# Reading a nanobody interface on 3-oxoacyl-ACP reductase

The surface that this nanobody covered on 3-oxoacyl-ACP reductase, from Bacteria candidate phyla, was made of two helices, a strand and the adjoining loops. It mixed charged side chains with small nonpolar patches and exposed backbone. All structures here were computed, and the binding outcomes came from rating those modelled interfaces, with nothing measured.

Target sequence: MGFSADTLRDRVAIVTGASQGIGRAIAVELARVGAHVVACSRRPGALEPVADAVRAEGRRALAVACDVGDARQVDHAVGRTMDTFGRIDLLVNNAG

Starting nanobody: EVQLVESGGGLVQAGGSLRLSCVASGITIKDTGIAWYRQPPGNERDWVATISSKRKYYADSVKGRFTVSRDNAKNTLYLQMNSLEPEDTATYYCWDEFRVIWGQGTLVTVSS

Computed backbone of the complex, before any changes:
Amino acid sequence: MGFSADTLRDRVAIVTGASQGIGRAIAVELARVGAHVVACSRRPGALEPVADAVRAEGRRALAVACDVGDARQVDHAVGRTMDTFGRIDLLVNNAG
Amino acid sequence: EVQLVESGGGLVQAGGSLRLSCVASGITIKDTGIAWYRQPPGNERDWVATISSKRKYYADSVKGRFTVSRDNAKNTLYLQMNSLEPEDTATYYCWDEFRVIWGQGTLVTVSS
Repeated sequence: MGFSADTLRDRVAIVTGASQGIGRAIAVELARVGAHVVACSRRPGALEPVADAVRAEGRRALAVACDVGDARQVDHAVGRTMDTFGRIDLLVNNAG
Repeated sequence: EVQLVESGGGLVQAGGSLRLSCVASGITIKDTGIAWYRQPPGNERDWVATISSKRKYYADSVKGRFTVSRDNAKNTLYLQMNSLEPEDTATYYCWDEFRVIWGQGTLVTVSS
């Protein structure tokens, strides 16, 4: 593996569809290489394990409900990211 | 231990008003994002409103009728609900985006 824990240090990623599967794996890997993660899912209660895993990598996590088909919810997720971190560096649009 | 405890739910007629409270312990609400969600009977939890250190956010279905606010001295989040409709019937929950925890919920029933 050629990536260190500093590869994305203090960068901020939004990951949609993050509660399970590929989205969860991406969220945790981004944290492993230094990113803070805003995890989004239609079912926010399912985000607890992802948030725990991000924090176990020493990074910050937000868990925000987001139906990507709802513009107001997308605006909310983006706004909360900006309120909290002041930046967005990466969007992983995994939600279908 | 972090806890969120909702209260203020009840039965109200359409057109009425209700104020919900969410008392936080183990965290300081001014430093985090706390949101209201609601779960209508037989449905998923839907986002309602969020207050952060900087802004307030509202779902389209409640904008103009609901106001989220907080009292930092009481470590309490509020949801003022005006012009209630039967479609607002749900269990209302507090949510902490950072710690990823729910409160126990408080039931609001809006009768026609």

Residues are numbered sequentially along each chain, without an antibody numbering scheme. Target residues are always marked as such, and all others belong to the binder.

In the starting model, CDR2 lay along the target helix bearing His76, Arg80 and Asp83, while CDR3 met the target strand at Ala63. Framework residues Tyr37 and Trp102 packed on target Pro44, and Glu44 and Asp60 paired with target Arg43 and Arg72, respectively. Each design was made from, and compared with, the best sequence so far, called the parent.

## Design 1

Glu97Leu + Phe98Gly greatly reduced predicted binding. In the parent, Glu97 formed a salt bridge with target Arg80 and a backbone hydrogen bond with target Ala63, while Phe98 packed against target Leu62 and Thr84. The variant could not be placed reliably. Lost charge, lost packing and glycine's flexibility could all have contributed.

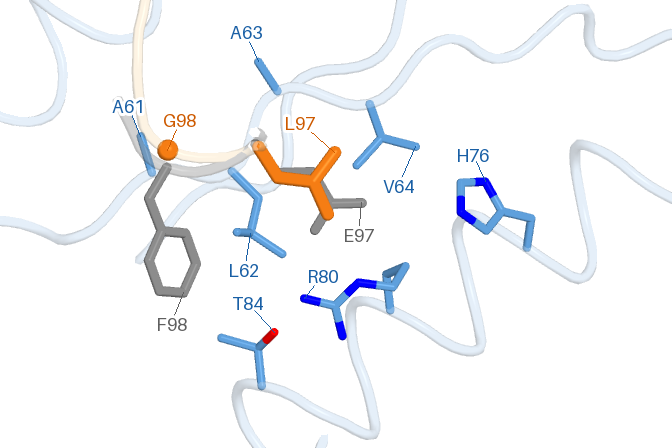
Glu97Leu + Phe98Gly laid onto the parent's pose near target Leu62, Ala63 and Arg80, with old side chains gray, new ones orange and target residues blue. Here and below, any dashes link polar atoms that lie close in one sampled model; some don't hold up in repeat predictions, and the text doesn't count them.

## Design 2

With Thr32Ser + Glu97Asp + Phe98Val + Val100Ala, predicted affinity increased. The shorter Asp97 kept both the salt bridge to target Arg80 and the backbone bond to target Ala63. Val98 kept a backbone hydrogen bond to target Arg55 but gave up phenylalanine's packing. Ala100 still touched target Glu48, though no longer target Ala63, and position 32 remained peripheral.

A less bulky CDR3 may have settled more easily against the strand, but no single substitution could be credited. This design became the parent.

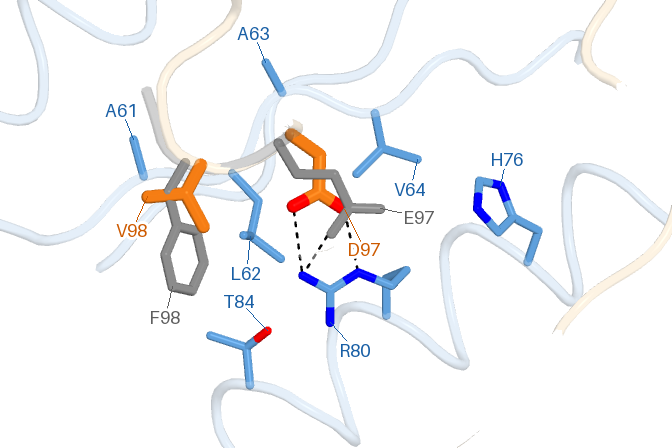
Glu97Asp + Phe98Val beside target Leu62, Ala63, Arg80 and Thr84.

## Design 3

Tyr58Asp + Val98Ile left predicted binding essentially unchanged. Asp58 made a salt bridge with target Arg72, which tyrosine had only grazed, and Ile98 preserved the backbone bond to target Arg55. Elsewhere, Trp47 gained a hydrogen bond to target His76, while Trp95 lost its packing on target Pro44 and Gly45. Gains and losses may have cancelled, and design 2 remained the parent.

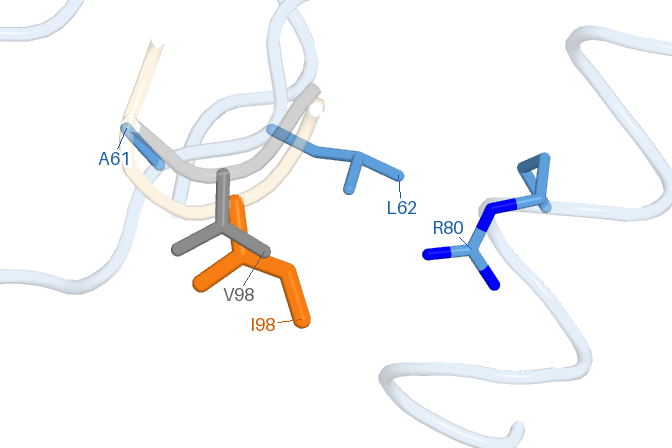
Val98Ile near target Ala61, Leu62 and Arg80.

## Design 4

Tyr58Glu + Trp95Asp + Asp97Phe + Ala100Tyr came out far behind in the prediction, with no dependable pose. Trp95 had covered target Pro44, Gly45 and Ala63, a largely nonpolar patch poorly suited to aspartate. Phe97 could not pair with target Arg80, and Tyr100 added bulk beside target Glu48. Any of these might have disrupted the fit.

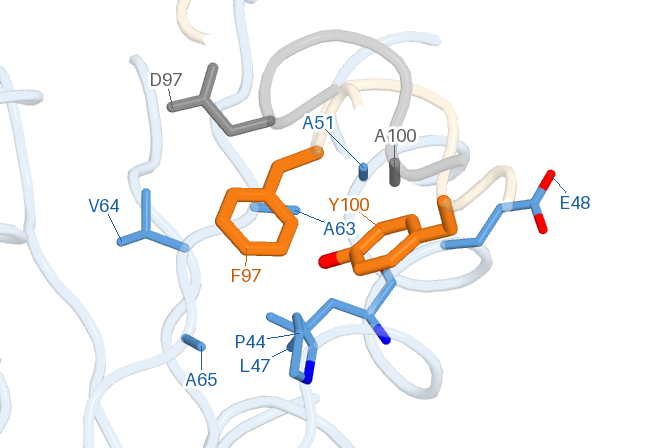
Asp97Phe + Ala100Tyr laid onto the parent's pose near target Pro44, Glu48 and Ala63.

## Design 5

After Ser32Asp, predicted binding was about the same. Aspartate, like serine, only skimmed target Arg80 and formed no salt bridge, although Lys54 picked up a hydrogen bond to the backbone of target Asp83. Simply putting an opposite charge nearby was apparently not enough, and Ser32 was kept.

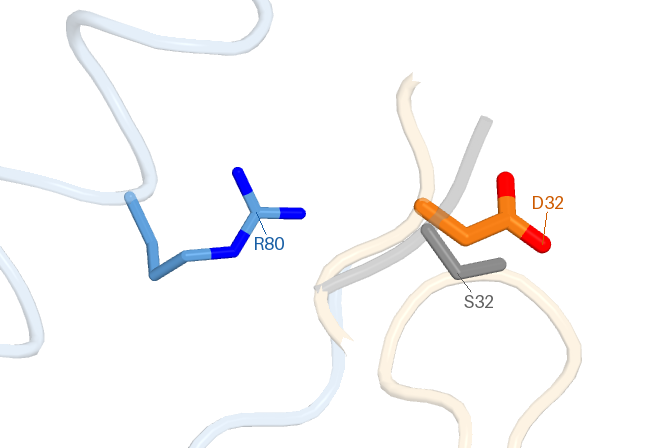
Ser32Asp near target Arg80.

## Design 6

Ser32Tyr + Asp97Tyr made predicted binding much weaker, and the model found no convincing placement. Ser32 had contributed little contact, whereas Asp97 had paired with target Arg80. Losing the acid was a plausible cause, though crowding by either new ring could not be excluded.

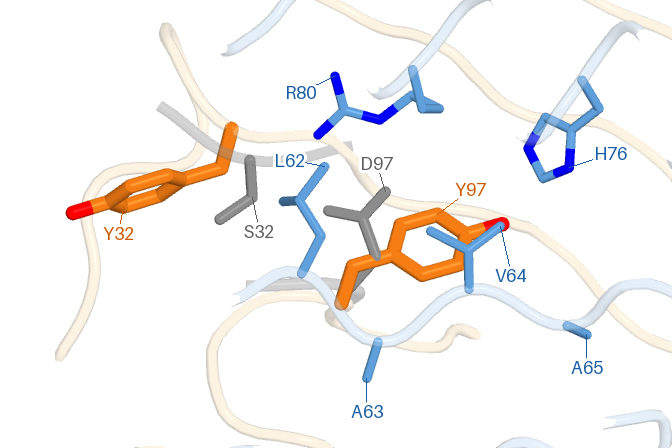
Ser32Tyr + Asp97Tyr laid onto the parent's pose near target Ala63, His76 and Arg80.

## Design 7

For Arg55Tyr + Tyr58Trp, predicted affinity decreased. The binder's Arg55 had formed a salt bridge with target Asp83, which the neutral tyrosine hardly reached. Trp58 stayed as marginal to target Arg72 as Tyr58 had been. Neighbouring Tyr57 also lost its packing on target Arg80 and its hydrogen bond to target Asp83, suggesting that the disturbance spread along CDR2.

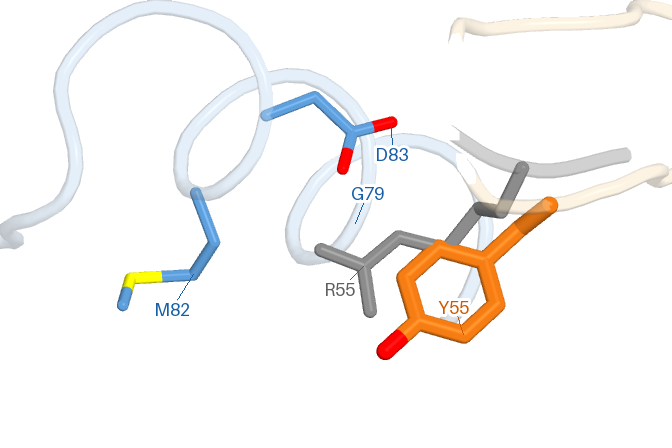
Arg55Tyr near target Gly79, Met82 and Asp83.

## Design 8

Arg55Gly alone sharply reduced predicted binding. The salt bridge to target Asp83 disappeared, as did hydrogen bonds from Thr50 to target His76 and from Tyr57 to the backbone of target Gly79. A new bond from Ser53 to target Asp83 did not compensate. The arginine probably both supplied a matching charge and helped hold CDR2 in position.

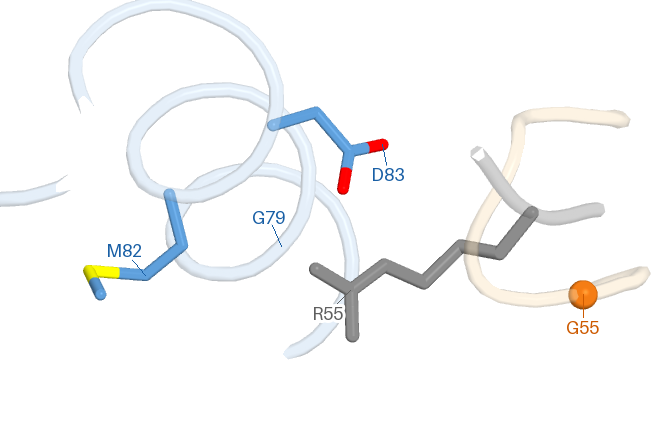
Arg55Gly near target Gly79, Met82 and Asp83.

## Design 9

Tyr57Glu led to a large decrease in predicted affinity. Tyrosine had lain across target His76, Gly79 and Arg80, hydrogen bonding to the helix backbone and to target Asp83. Glutamate made only glancing contact with target Asp75 and His76. A flat ring can lie close to a helix where glycine leaves room, whereas glutamate offered less surface and probably faced repulsion from the target's aspartates.

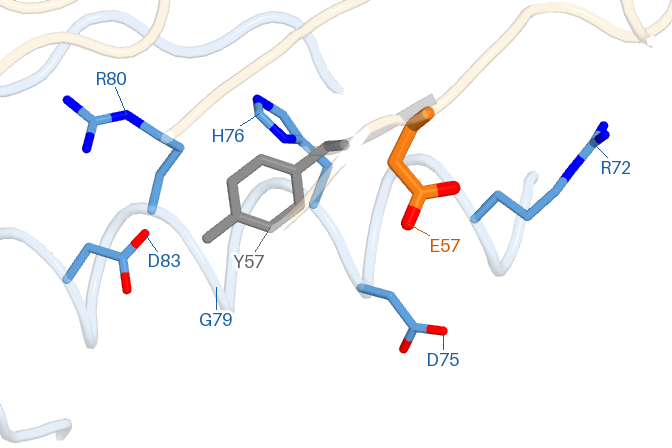
Tyr57Glu beside target Asp75, His76, Gly79, Arg80 and Asp83.

## Design 10

With Lys54Arg + Tyr57Thr + Arg99Gln + Ala100Ile, predicted binding was far weaker. Ile100 extended its packing from target Glu48 to target Ala51, Arg55 and Ala63, but the other new side chains made no lasting contact. Lys54's packing on target Asp83 and Tyr57's contacts were gone, and Trp47 and Thr50 both let go of target His76. Extra CDR3 packing apparently could not offset the loosening along this helix.

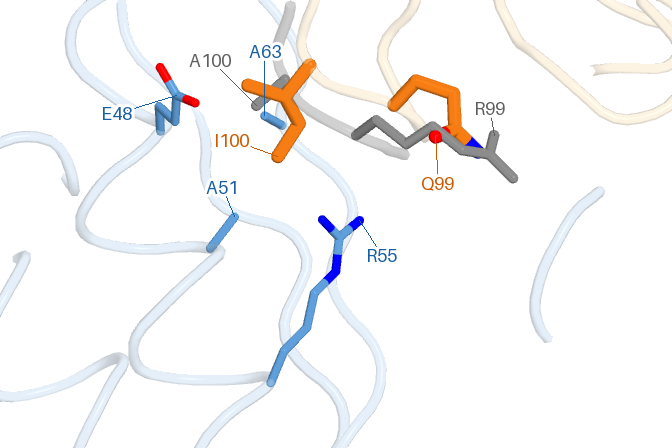
Arg99Gln + Ala100Ile near target Glu48, Ala51, Arg55 and Ala63.

## Design 11

Thr50Pro + Asp97Gly fell well behind the parent in the prediction and gave no trustworthy pose. Proline removed the hydroxyl that could bond to target His76 and may have distorted the binder's own strand. Glycine removed the charge facing target Arg80. As in designs 1, 4 and 6, the acid at 97 was lost alongside another change, so its role was suggested without being isolated.

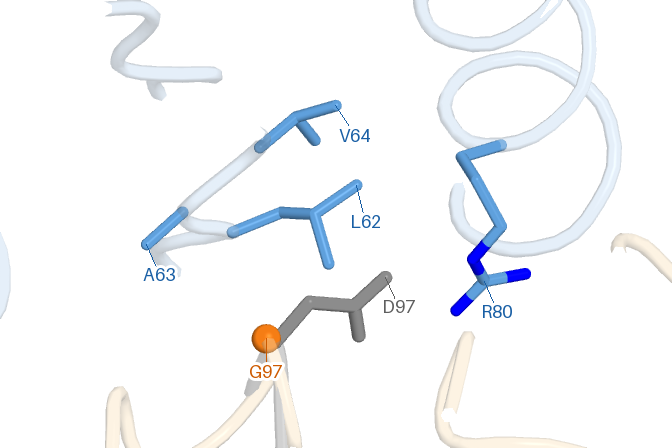
Asp97Gly near target Leu62, Ala63, Val64 and Arg80.

## Design 12

Lys54Leu + Arg55Tyr reduced predicted binding by a wide margin. Both basic side chains facing target Asp83 were gone: Leu54 scarcely met it, and Tyr55 had no stable contact. Tyr57 again lost its packing on target Arg80. The drop was larger than in design 7, consistent with this end of the helix favoring positive charge.

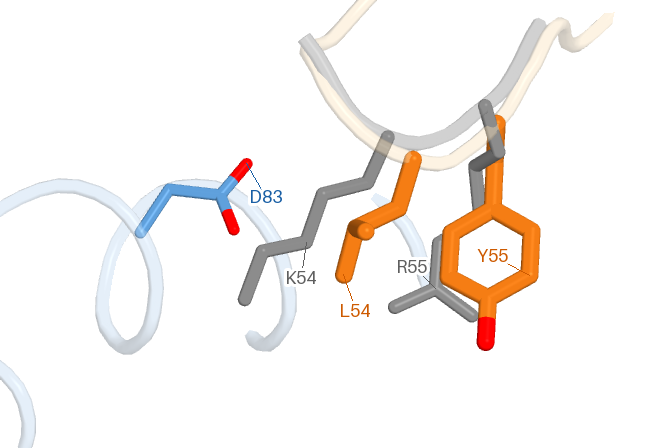
Lys54Leu + Arg55Tyr near target Asp83, with the parent laid onto the new pose.

## Design 13

For Gly33Asp + Tyr57Gln + Asp97Tyr + Val98Leu, predicted affinity decreased steeply and the pose was uncertain. Gly33 had been at the fringe of target Arg80, and Val98 had bonded to target Arg55 through its backbone. Removing both the Tyr57 ring and the Asp97 charge probably weakened the CDR2 and CDR3 contacts at once, though individual effects could not be separated.

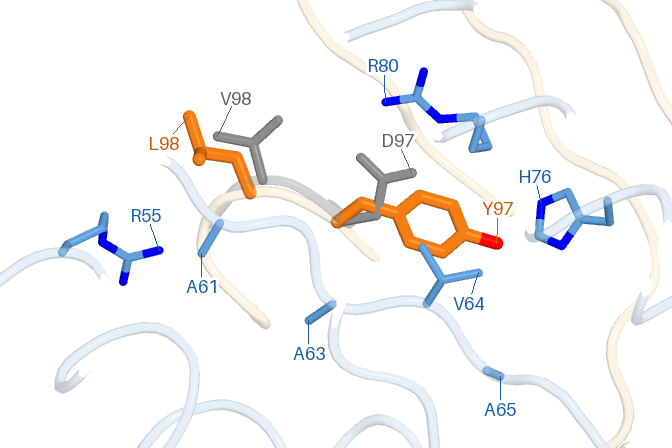
Asp97Tyr + Val98Leu laid onto the parent's pose near target Arg55, Ala63 and Arg80.

## Design 14

Thr50Ile + Ser52Asp improved predicted binding. Ile50 gave up threonine's hydrogen bond to target His76 but packed on both target Gln73 and His76. Asp52 now bonded to that histidine and packed against it and target Arg80, although it lost serine's bond to target Asp83 and brought a like charge near it.

Lys54 gained a salt bridge with target Asp83, possibly easing that repulsion. New hydrogen bonds joined the Asp31 backbone to target Arg80 and Tyr37 to the backbone of target Arg42, while Tyr57 left target Gly79 and Trp47 left target His76. The two substitutions seemed to divide packing and hydrogen bonding between them, and they were carried forward together in the new parent.

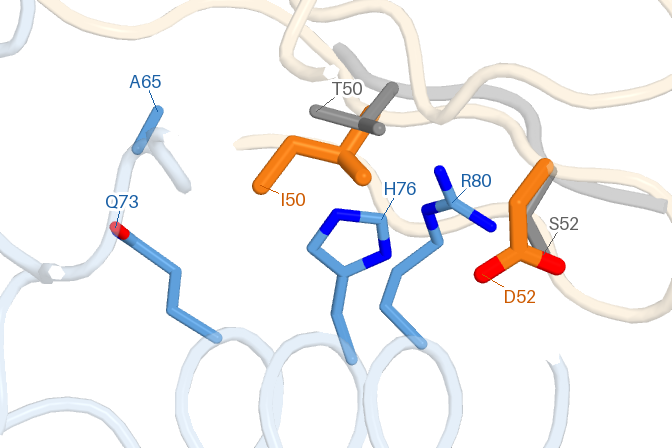
Thr50Ile + Ser52Asp beside target Gln73, His76 and Arg80, with the parent laid onto the new pose.

## Design 15

Val98Pro made predicted binding markedly weaker. The backbone bond to target Arg55 persisted and proline added packing on target Leu62, so the contacts did not explain the result. Proline's ring may have strained the CDR3 backbone.

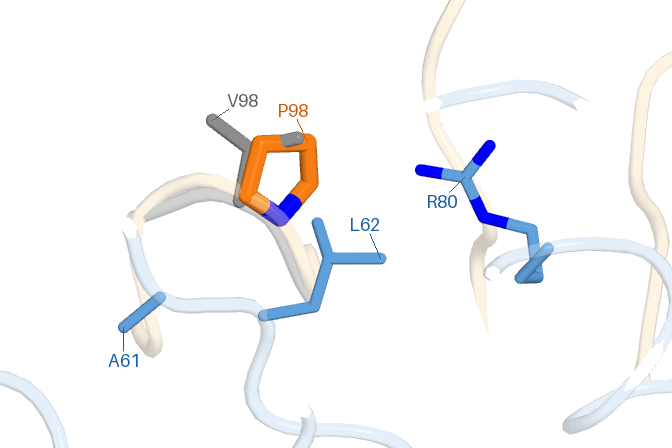
Val98Pro near target Ala61, Leu62 and Arg80.

## Design 16

Asp31His made no clear difference to predicted binding. Both residues bonded to target Arg80 through the backbone, an interaction that need not depend on the side chain. The parent kept Asp31.

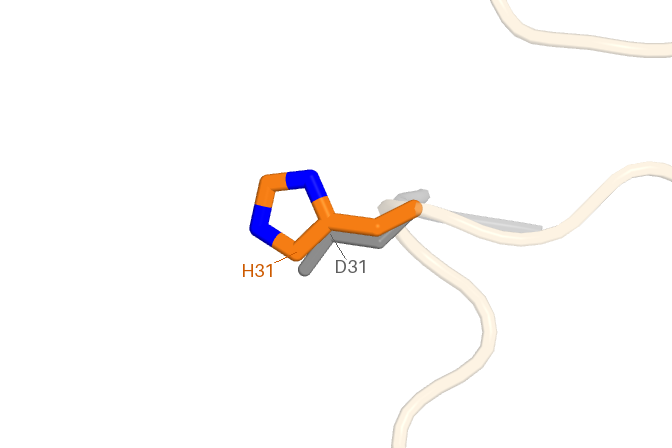
Asp31His, with no target residue close enough to be drawn.

## Design 17

Val98Leu came out behind in the prediction. Leucine lost the backbone bond to target Arg55 and only brushed that residue and target Ala61 and Leu62. In CDR2, Ile50 stopped packing on target Gln73, and Asp52 on target His76. Valine and isoleucine both branch next to the backbone, which may have suited this loop's shape, although branching was not essential for the bond, since phenylalanine had also made it.

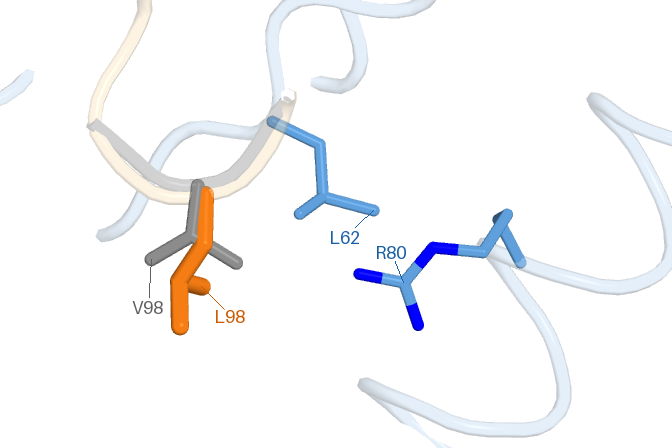
Val98Leu near target Leu62 and Arg80.

## Design 18

With Ile29Val + Asp31His, predicted binding was effectively unchanged. Position 29 made no consistent target contact with either side chain, and His31 again preserved the backbone bond to target Arg80. Neither substitution was carried forward.

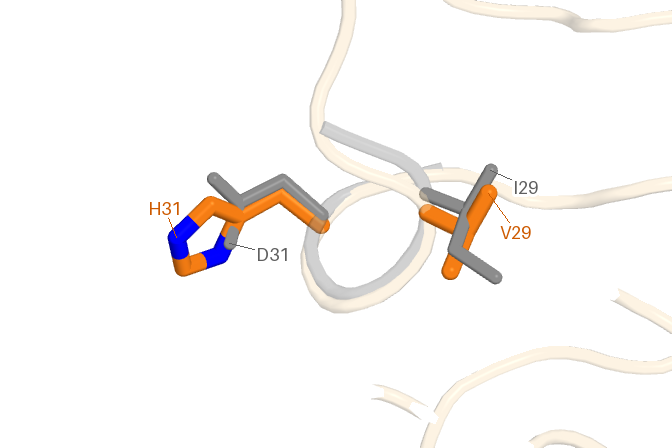
Ile29Val + Asp31His, with no target residue near enough to be shown.

## Design 19

Tyr58Phe strengthened predicted binding. Removing the hydroxyl left the backbone bond to target Arg72 intact. Elsewhere, the binder's Arg55 gained packing on target Asp75, and Trp95 lost packing on target Ala63. These shifts did not clearly explain the gain, which may have come from a subtle resettling of CDR2. The substitution was kept.

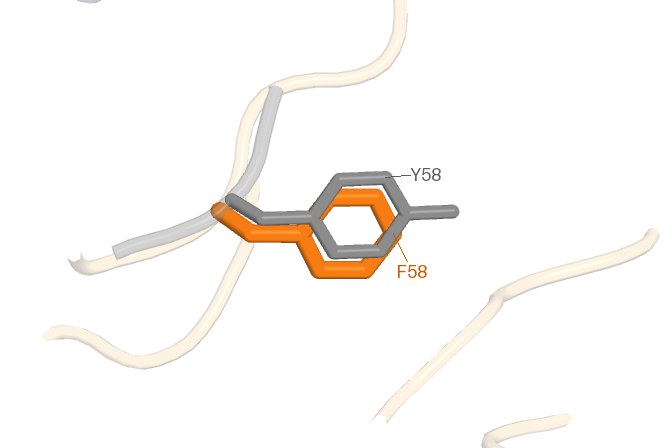
Tyr58Phe, with no target residue within drawing range.

## The resulting nanobody

Design 19 was the best overall, carrying Thr32Ser + Thr50Ile + Ser52Asp + Tyr58Phe + Glu97Asp + Phe98Val + Val100Ala. Its interface was modelled with confidence, and its predicted binding was far stronger than that of the starting nanobody.

Final sequence: EVQLVESGGGLVQAGGSLRLSCVASGITIKDSGIAWYRQPPGNERDWVAIIDSKRKYFADSVKGRFTVSRDNAKNTLYLQMNSLEPEDTATYYCWDDVRAIWGQGTLVTVSS

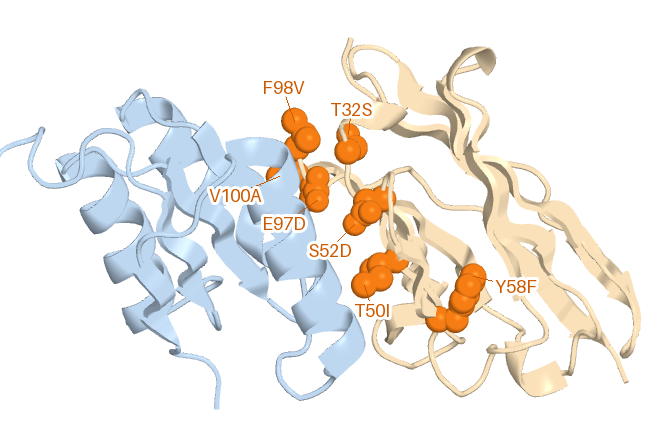
The whole final complex, with the target pale blue, the binder pale orange and side chains that differ from the start as orange spheres.

## What this target wants from a binder

Along the target helix from Arg72 to Asp83, the predictions favored arginine at binder position 55 and tyrosine at 57, each supported by a single substitution. In the final model, Lys54 and Arg55 paired with target Asp83, while Tyr57 packed on target Arg72, Asp75 and His76 and hydrogen bonded to target Asp75. Nonpolar Ile50 and acidic Asp52 were favored as a pair around target His76, and phenylalanine was preferred to tyrosine at 58.

At the target strand, the predictions favored an acid at 97, pairing with target Arg80 while its backbone bonded to target Ala63. They also favored a compact, branched residue at 98, with valine retained and isoleucine apparently tolerated. Trp95, Tyr37 and Trp102 supplied aromatic cover for target Pro44, though none was tested alone. The modest changes tried at 29 and 31, and aspartate at 32, made little difference.

The predictions argued against removing the positive charge facing target Asp83, replacing the ring at 57, or putting proline or leucine at 98. Every design lacking an acid at 97 also fared badly, though always with other substitutions present. Added packing or a new salt bridge did not ensure better predicted binding, particularly when existing contacts were lost.